Side-chain swaps in a minibinder against a conjugal transfer protein

The starting design was an 80-residue minibinder that set three helices against a conjugal transfer protein from Enterobacterales. All structures and outcomes described here are predictions from a structural model, plausible but untested by experiment.

Target sequence: MKKYLSVTLMALSISIYSIPTKAADPCQPVLCMWGLVATGSVQDGCSGSVNNYFSQISFKHGKFSASRTEKKRRGWLTNNCPSASPAYVDKIQNKFGRLRFF

Starting design: MSLEEMFEFKYRNGRKYLRRRFYYFLSEGIREPKELKRELLKEVALLGEDILVIFGDEKIQRRMLREFEKVVDEFVGEVQ

Structure prediction before any mutation:
């Protein structure tokens, strides 16, 4: 139920402020992680994608596995955005793919 | 994102990681407070290495390590 959406429907001006978000963009994870590489800061609207990227974490026999984590994060990026440049994915993974957290 | 928002973001995620390690150590039978604290502080040191790799700034690293040490004391206190 979108109570505030119905209030803003007018012929002279259409106020659809709840739609502009790009939450459904399948390439948002790659764009957000590349933004983090490029700027060192989590960009507006990227907290969810960044958290989801770093939540991809693997342990082997109770110990953090950097190699399995890297592979898991790489797969997650490429599954969400098959069109992503391998060069961008590589740069993301070289910097962040093996970290325990961000 | 401001520096303070970045610290909060990292604090939340480091706390989640340490909580996961805490439960793992308990499941392995490590229940003595001194032993549990020792193991968790090893994890904190490793998180500190990751922070330094990302930022290259020892002041940021020290600030985060102090906060994570408090988190370790909090978690160890839960079993006493």

The binder's first helix ran from Met6, beside the target's Ser41 and Val42, past the target helix bearing Asn51, to Tyr17 and Arg21 at the target loop around Phe59. Its second and third helices met the target's tail, Leu99, Arg100, Phe101 and Phe102. Each new design was made from, and compared with, the best one so far, called the reference.

The first design changed isoleucine 51 to alanine in the binder's second helix. For binding to the target, the swap was predicted to be beneficial. Ile51 had rested against the target's Phe101, whereas alanine only grazed it. Less contact can be better, and the smaller side chain may have given the ring more room. This design became the reference.

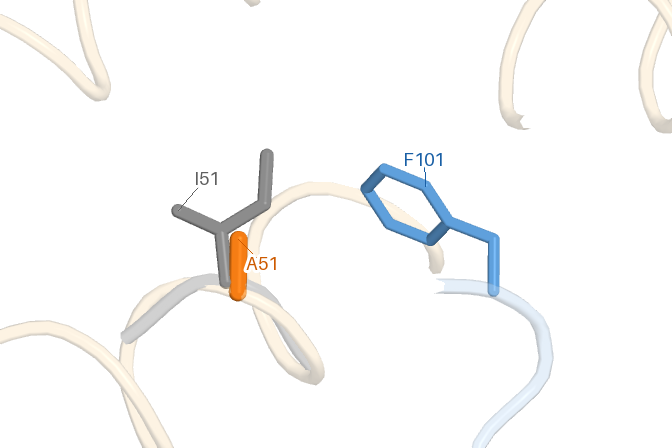
Isoleucine 51 to alanine beside the target's Phe101, with the old side chain gray, the new one orange and the target blue. These views use one predicted model apiece and draw its polar contacts as dashes; only those that persist from model to model count as bonds in the text.

Methionine 6 to glutamine, in the first helix, gave a computed gain over the reference. Methionine had lain against the target's Ser41, Val42 and Phe102. Glutamine stayed against Ser41 and formed a hydrogen bond to the backbone of Val42, suggesting that this loop suited an amide of similar reach. The binder's Asn13 and Ile54 also gained contacts with the target's tail. Gln6 was carried forward with Ala51.

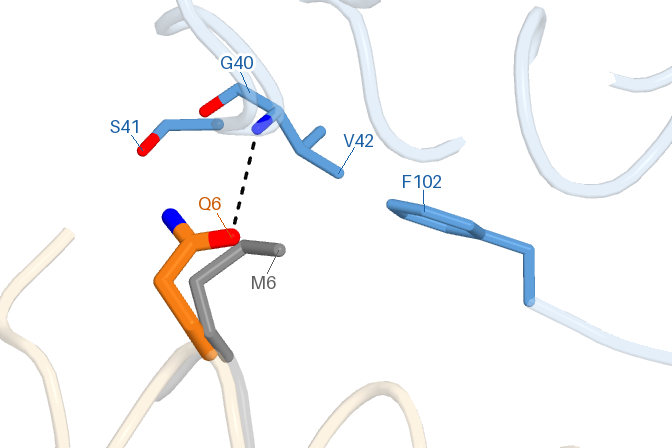
Methionine 6 to glutamine, with the target's Gly40, Ser41, Val42 and Phe102.

Aspartate 50 to alanine, in the second helix, was modelled as a strongly affinity-reducing change. Aspartate had held the target's Arg100 through both a salt bridge and a hydrogen bond to its backbone. A methyl group can supply neither. Alanine lay against the target's Phe101 and Phe102, and the binder shifted, suggesting that Asp50 had anchored it.

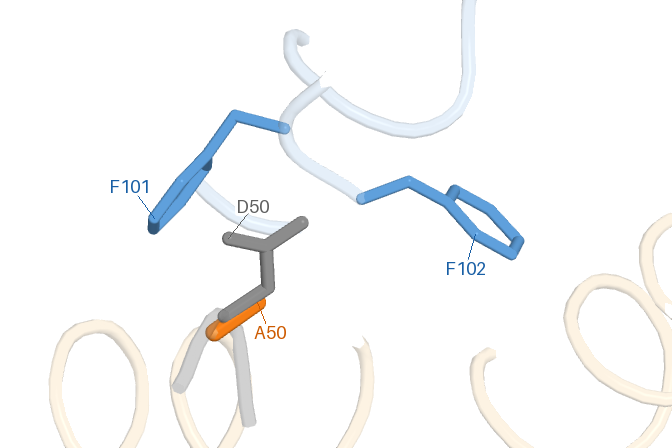
Aspartate 50 to alanine near the target's Phe101 and Phe102, with the old binder overlaid on the new pose.

For predicted binding, glutamine 6 to arginine was highly detrimental. The longer, charged side chain bonded to the backbone of the target's Gly40 in place of glutamine's contacts with Ser41 and Val42. The binder's Asn13 also lost its hold on the target's Phe102, so the new bond apparently did not repay what was given up.

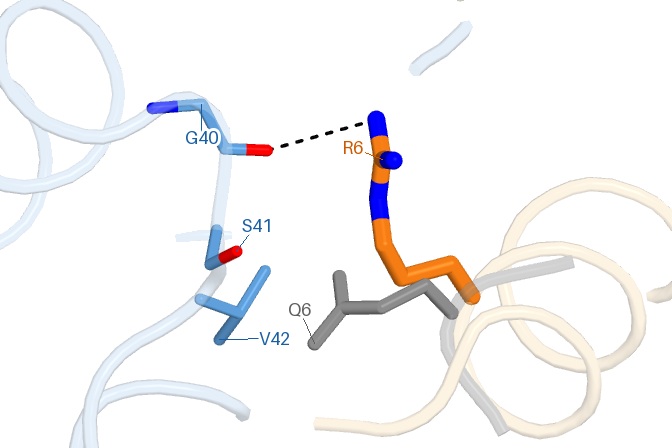
Glutamine 6 to arginine beside the target's Gly40, Ser41 and Val42.

Binding was next computed for glutamine 6 to tyrosine, and the result was a large loss relative to the reference. Tyrosine found no lasting partner, and the binder's nearby Phe9 came away from the target's Val50 and Phe102. The rigid ring probably could not put its hydroxyl where the flexible amide had been.

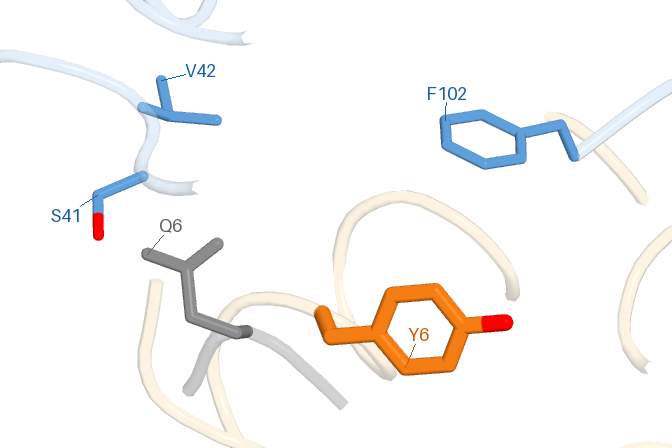
Glutamine 6 to tyrosine, with the target's Ser41, Val42 and Phe102.

Asparagine 13 to phenylalanine, in the first helix, sharply reduced the modelled affinity. Asparagine had bridged two parts of the target, with hydrogen bonds to Asn51 and the backbone of Phe102. The new ring touched the target's Asn51, Phe54 and Phe101 but could form neither bond. Nonpolar contact seemed a poor substitute for that bridge.

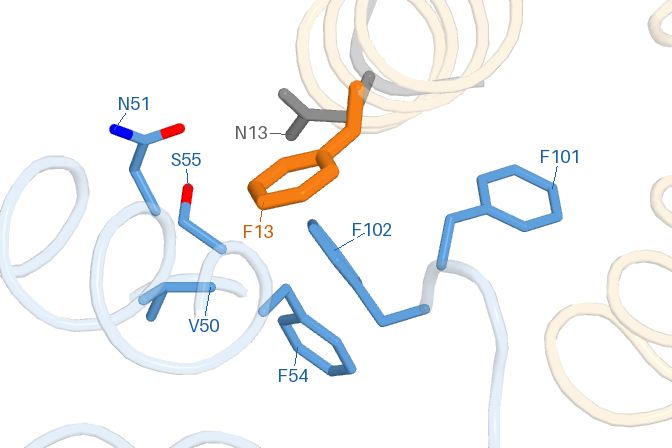
Asparagine 13 to phenylalanine among the target's Asn51, Phe54, Phe101 and Phe102.

Leucine 46 to asparagine, in the second helix, was predicted to be neutral for binding. Both side chains lay against the target's Arg100, which suggested that this contact did not require a hydrophobic residue. The reference kept Leu46.

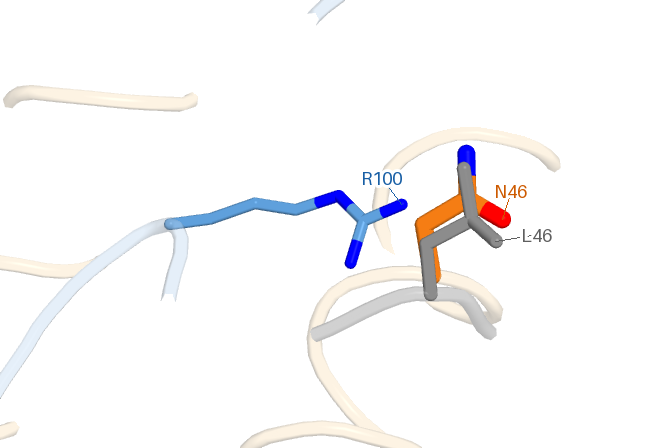
Leucine 46 to asparagine beside the target's Arg100.

With glycine 14 to phenylalanine, in the first helix, computed binding fell far below the reference. Glycine had scarcely reached the target's Phe101. The added ring met it directly, but the binder's Asp50 and Ile54 lost touch with it, and Asn13 no longer nestled against the target's Phe102. The space beside glycine was probably needed to seat the tail.

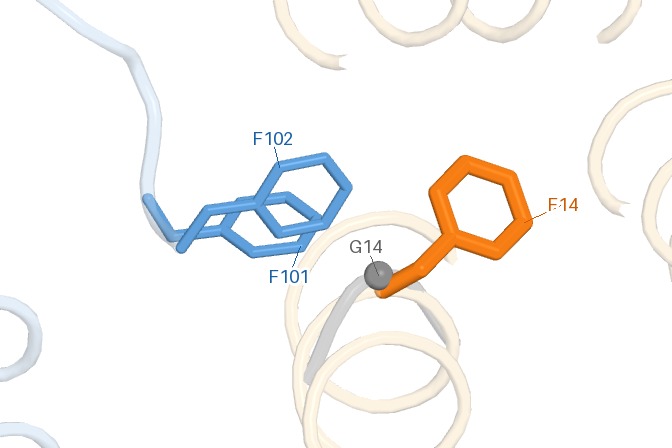
Glycine 14 to phenylalanine near the target's Phe101 and Phe102, with the old binder overlaid on the new pose.

Glycine 14 to valine was a strongly affinity-reducing change in the model. Valine also reached the target's Phe101, while the binder's Phe68 lost that contact and Asn13 again loosened against the target's Phe102. Even a moderate side chain appeared to crowd the site.

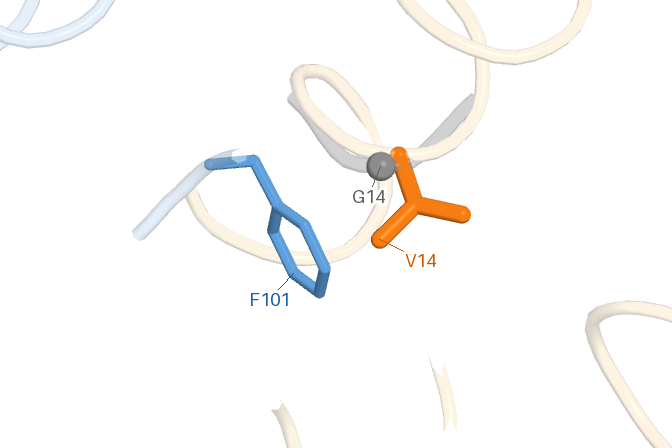
Glycine 14 to valine beside the target's Phe101.

In the third helix, phenylalanine 68 to methionine was detrimental to predicted binding. Phe68 had leaned on the target's Phe101, but methionine made no consistent contact, and the binder's Ile54 also parted from that ring. A flexible chain seemed less able to support it than a broad aromatic surface.

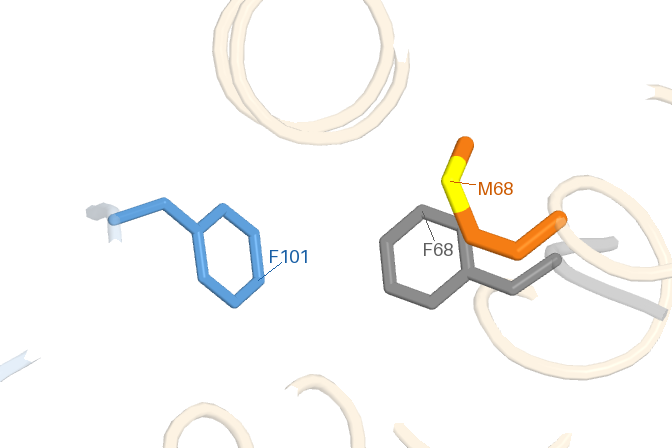
Phenylalanine 68 to methionine, with the target's Phe101.

The design carrying glutamine 6 to threonine showed a large computed loss against the reference. Threonine can form hydrogen bonds, yet it made no stable contact with the target, probably because it was too short to reach the loop. Polarity alone was evidently insufficient here.

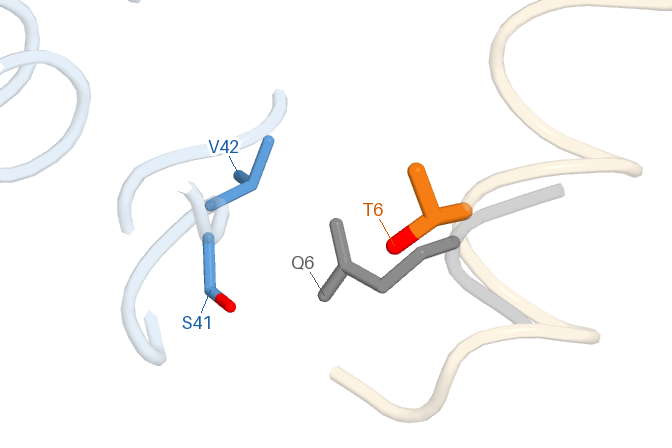
Glutamine 6 to threonine near the target's Ser41 and Val42.

Leucine 46 to isoleucine greatly lowered the expected affinity. Isoleucine still touched the target's Arg100, so the local contact did not explain the result. Farther away, the binder's Gln6 and Phe9 lost their hold on the target's Val42. Unlike leucine and asparagine, isoleucine branches next to the backbone, which may have altered how the helix sat.

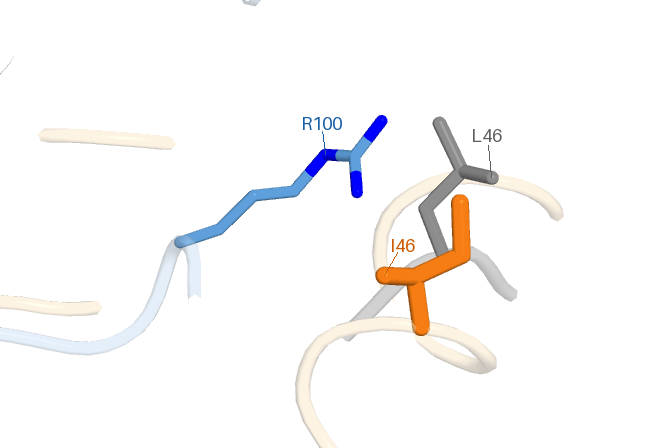
Leucine 46 to isoleucine beside the target's Arg100.

For binding to the target, asparagine 13 to histidine was predicted to be very detrimental. Histidine preserved the hydrogen bond to the target's Asn51 and touched Phe101, but lacked the bond to the backbone of Phe102. Together with the phenylalanine design, this implied that the position needed a compact side chain able to make both bonds.

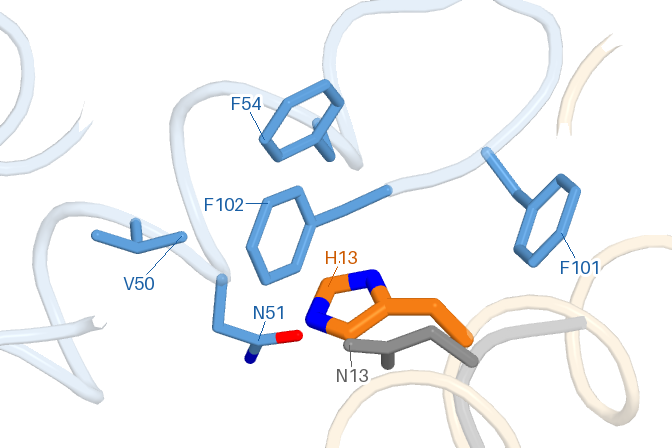
Asparagine 13 to histidine among the target's Asn51, Phe101 and Phe102.

Valine 53 to leucine, in the second helix, left computed binding about level with the reference. Valine had rested on the target's Leu99, which leucine only brushed. That contact seemed to contribute little, and Val53 was retained.

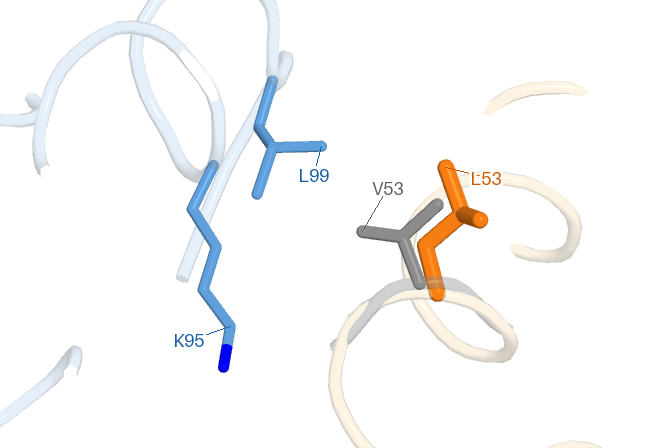
Valine 53 to leucine, with the target's Lys95 and Leu99.

Arginine 21 to tyrosine, in the first helix, was modelled as a severely affinity-reducing swap. Arginine had lain along the target's Phe59 and bonded to the backbone of Gly62. Tyrosine touched the target's Phe59, Lys63 and Phe64 and bonded to the backbone of Phe64 instead. At the helix's other end, however, the binder's Gln6 and Phe9 left the target's Val42. The new local fit may have come at the expense of the distant one.

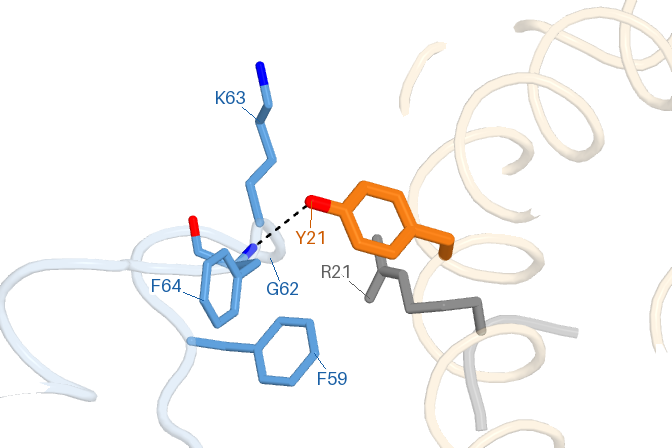
Arginine 21 to tyrosine beside the target's Phe59, Gly62, Lys63 and Phe64.

Aspartate 50 to serine was highly detrimental to predicted binding. Serine formed a hydrogen bond to the backbone of the target's Phe102, but both links to the target's Arg100 disappeared and the binder moved, as it had with alanine. A hydroxyl apparently could not replace the charged carboxylate.

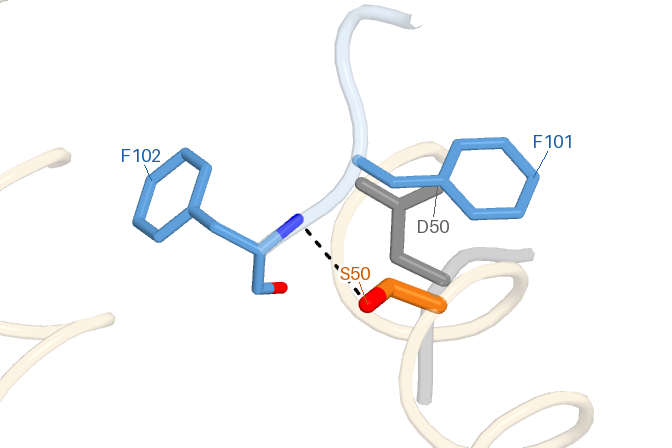
Aspartate 50 to serine near the target's Phe101 and Phe102, with the old binder overlaid on the new pose.

For tyrosine 17 to threonine, in the first helix, the computed result was a large loss in binding. Tyrosine had spanned the target's Ile57, Phe59 and Arg100, linking loop and tail. The new design could not be placed reliably on the target, so its contacts were unknown, but threonine was presumably too small to cover that span.

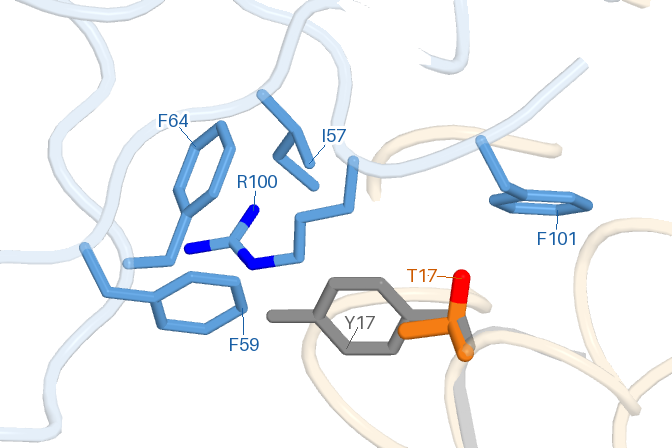
Tyrosine 17 to threonine, overlaid on the earlier pose, with the target's Ile57, Phe59 and Arg100.

Lysine 10 to alanine, in the first helix, was predicted to be an affinity-enhancing change. Both residues touched the target's Phe102. With alanine, the binder's Met1 gained a backbone-to-backbone hydrogen bond with the target's Val42, and Gln6 added one to the backbone of the target's Gly40, although Phe9 and Asp50 each gave up some contact. Removing the long, charged chain may have let the start of the helix settle against the loop. This design became the reference.

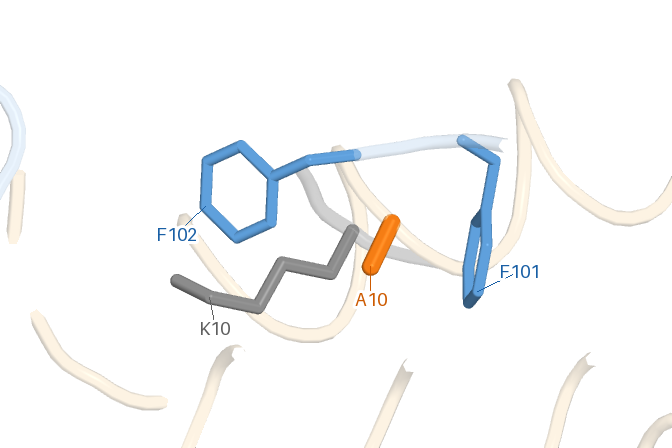
Lysine 10 to alanine beside the target's Phe101 and Phe102.

Phenylalanine 68 to isoleucine was detrimental to modelled binding. Isoleucine did not maintain contact with the target's Phe101, and the binder's Met64 lost touch with it too. As with methionine, hydrophobic character seemed insufficient without the ring's size and shape, and Phe68 stayed.

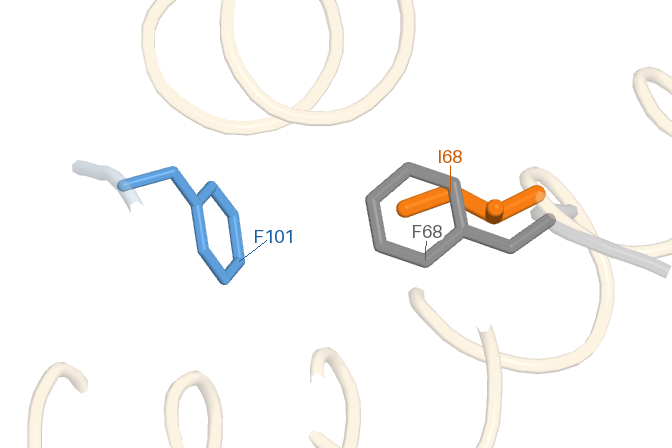
Phenylalanine 68 to isoleucine, with the target's Phe101.

The best design overall combined isoleucine 51 to alanine, methionine 6 to glutamine and lysine 10 to alanine. It was predicted to bind far better than the starting design, and its interface was modelled with confidence.

Final design: MSLEEQFEFAYRNGRKYLRRRFYYFLSEGIREPKELKRELLKEVALLGEDALVIFGDEKIQRRMLREFEKVVDEFVGEVQ

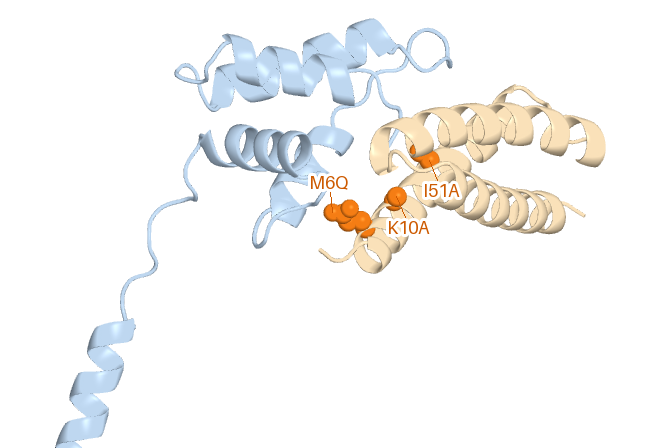
The final complex, with the target pale blue, the binder pale orange and the side chains that differ from the start as orange spheres.

Against this target, the predictions favored a binder that cradled the tail and secured it with precise polar contacts. They preferred aspartate at position 50 to pair with the target's Arg100, asparagine at 13 to bridge the target's Asn51 and Phe102, and glutamine at 6 to reach the backbone around the target's Val42. They also favored an aromatic ring at 68 against the target's Phe101, and tyrosine at 17 with arginine at 21 along the target's Phe59 loop.

Near the target's two terminal rings, the predictions favored small residues: alanine at binder positions 10 and 51, and glycine at 14. Position 53 tolerated leucine, and position 46 tolerated asparagine but not isoleucine. The swaps to avoid were those that removed a polar anchor or supporting ring, filled the space at position 14, or gained local contacts while loosening the far end of the interface.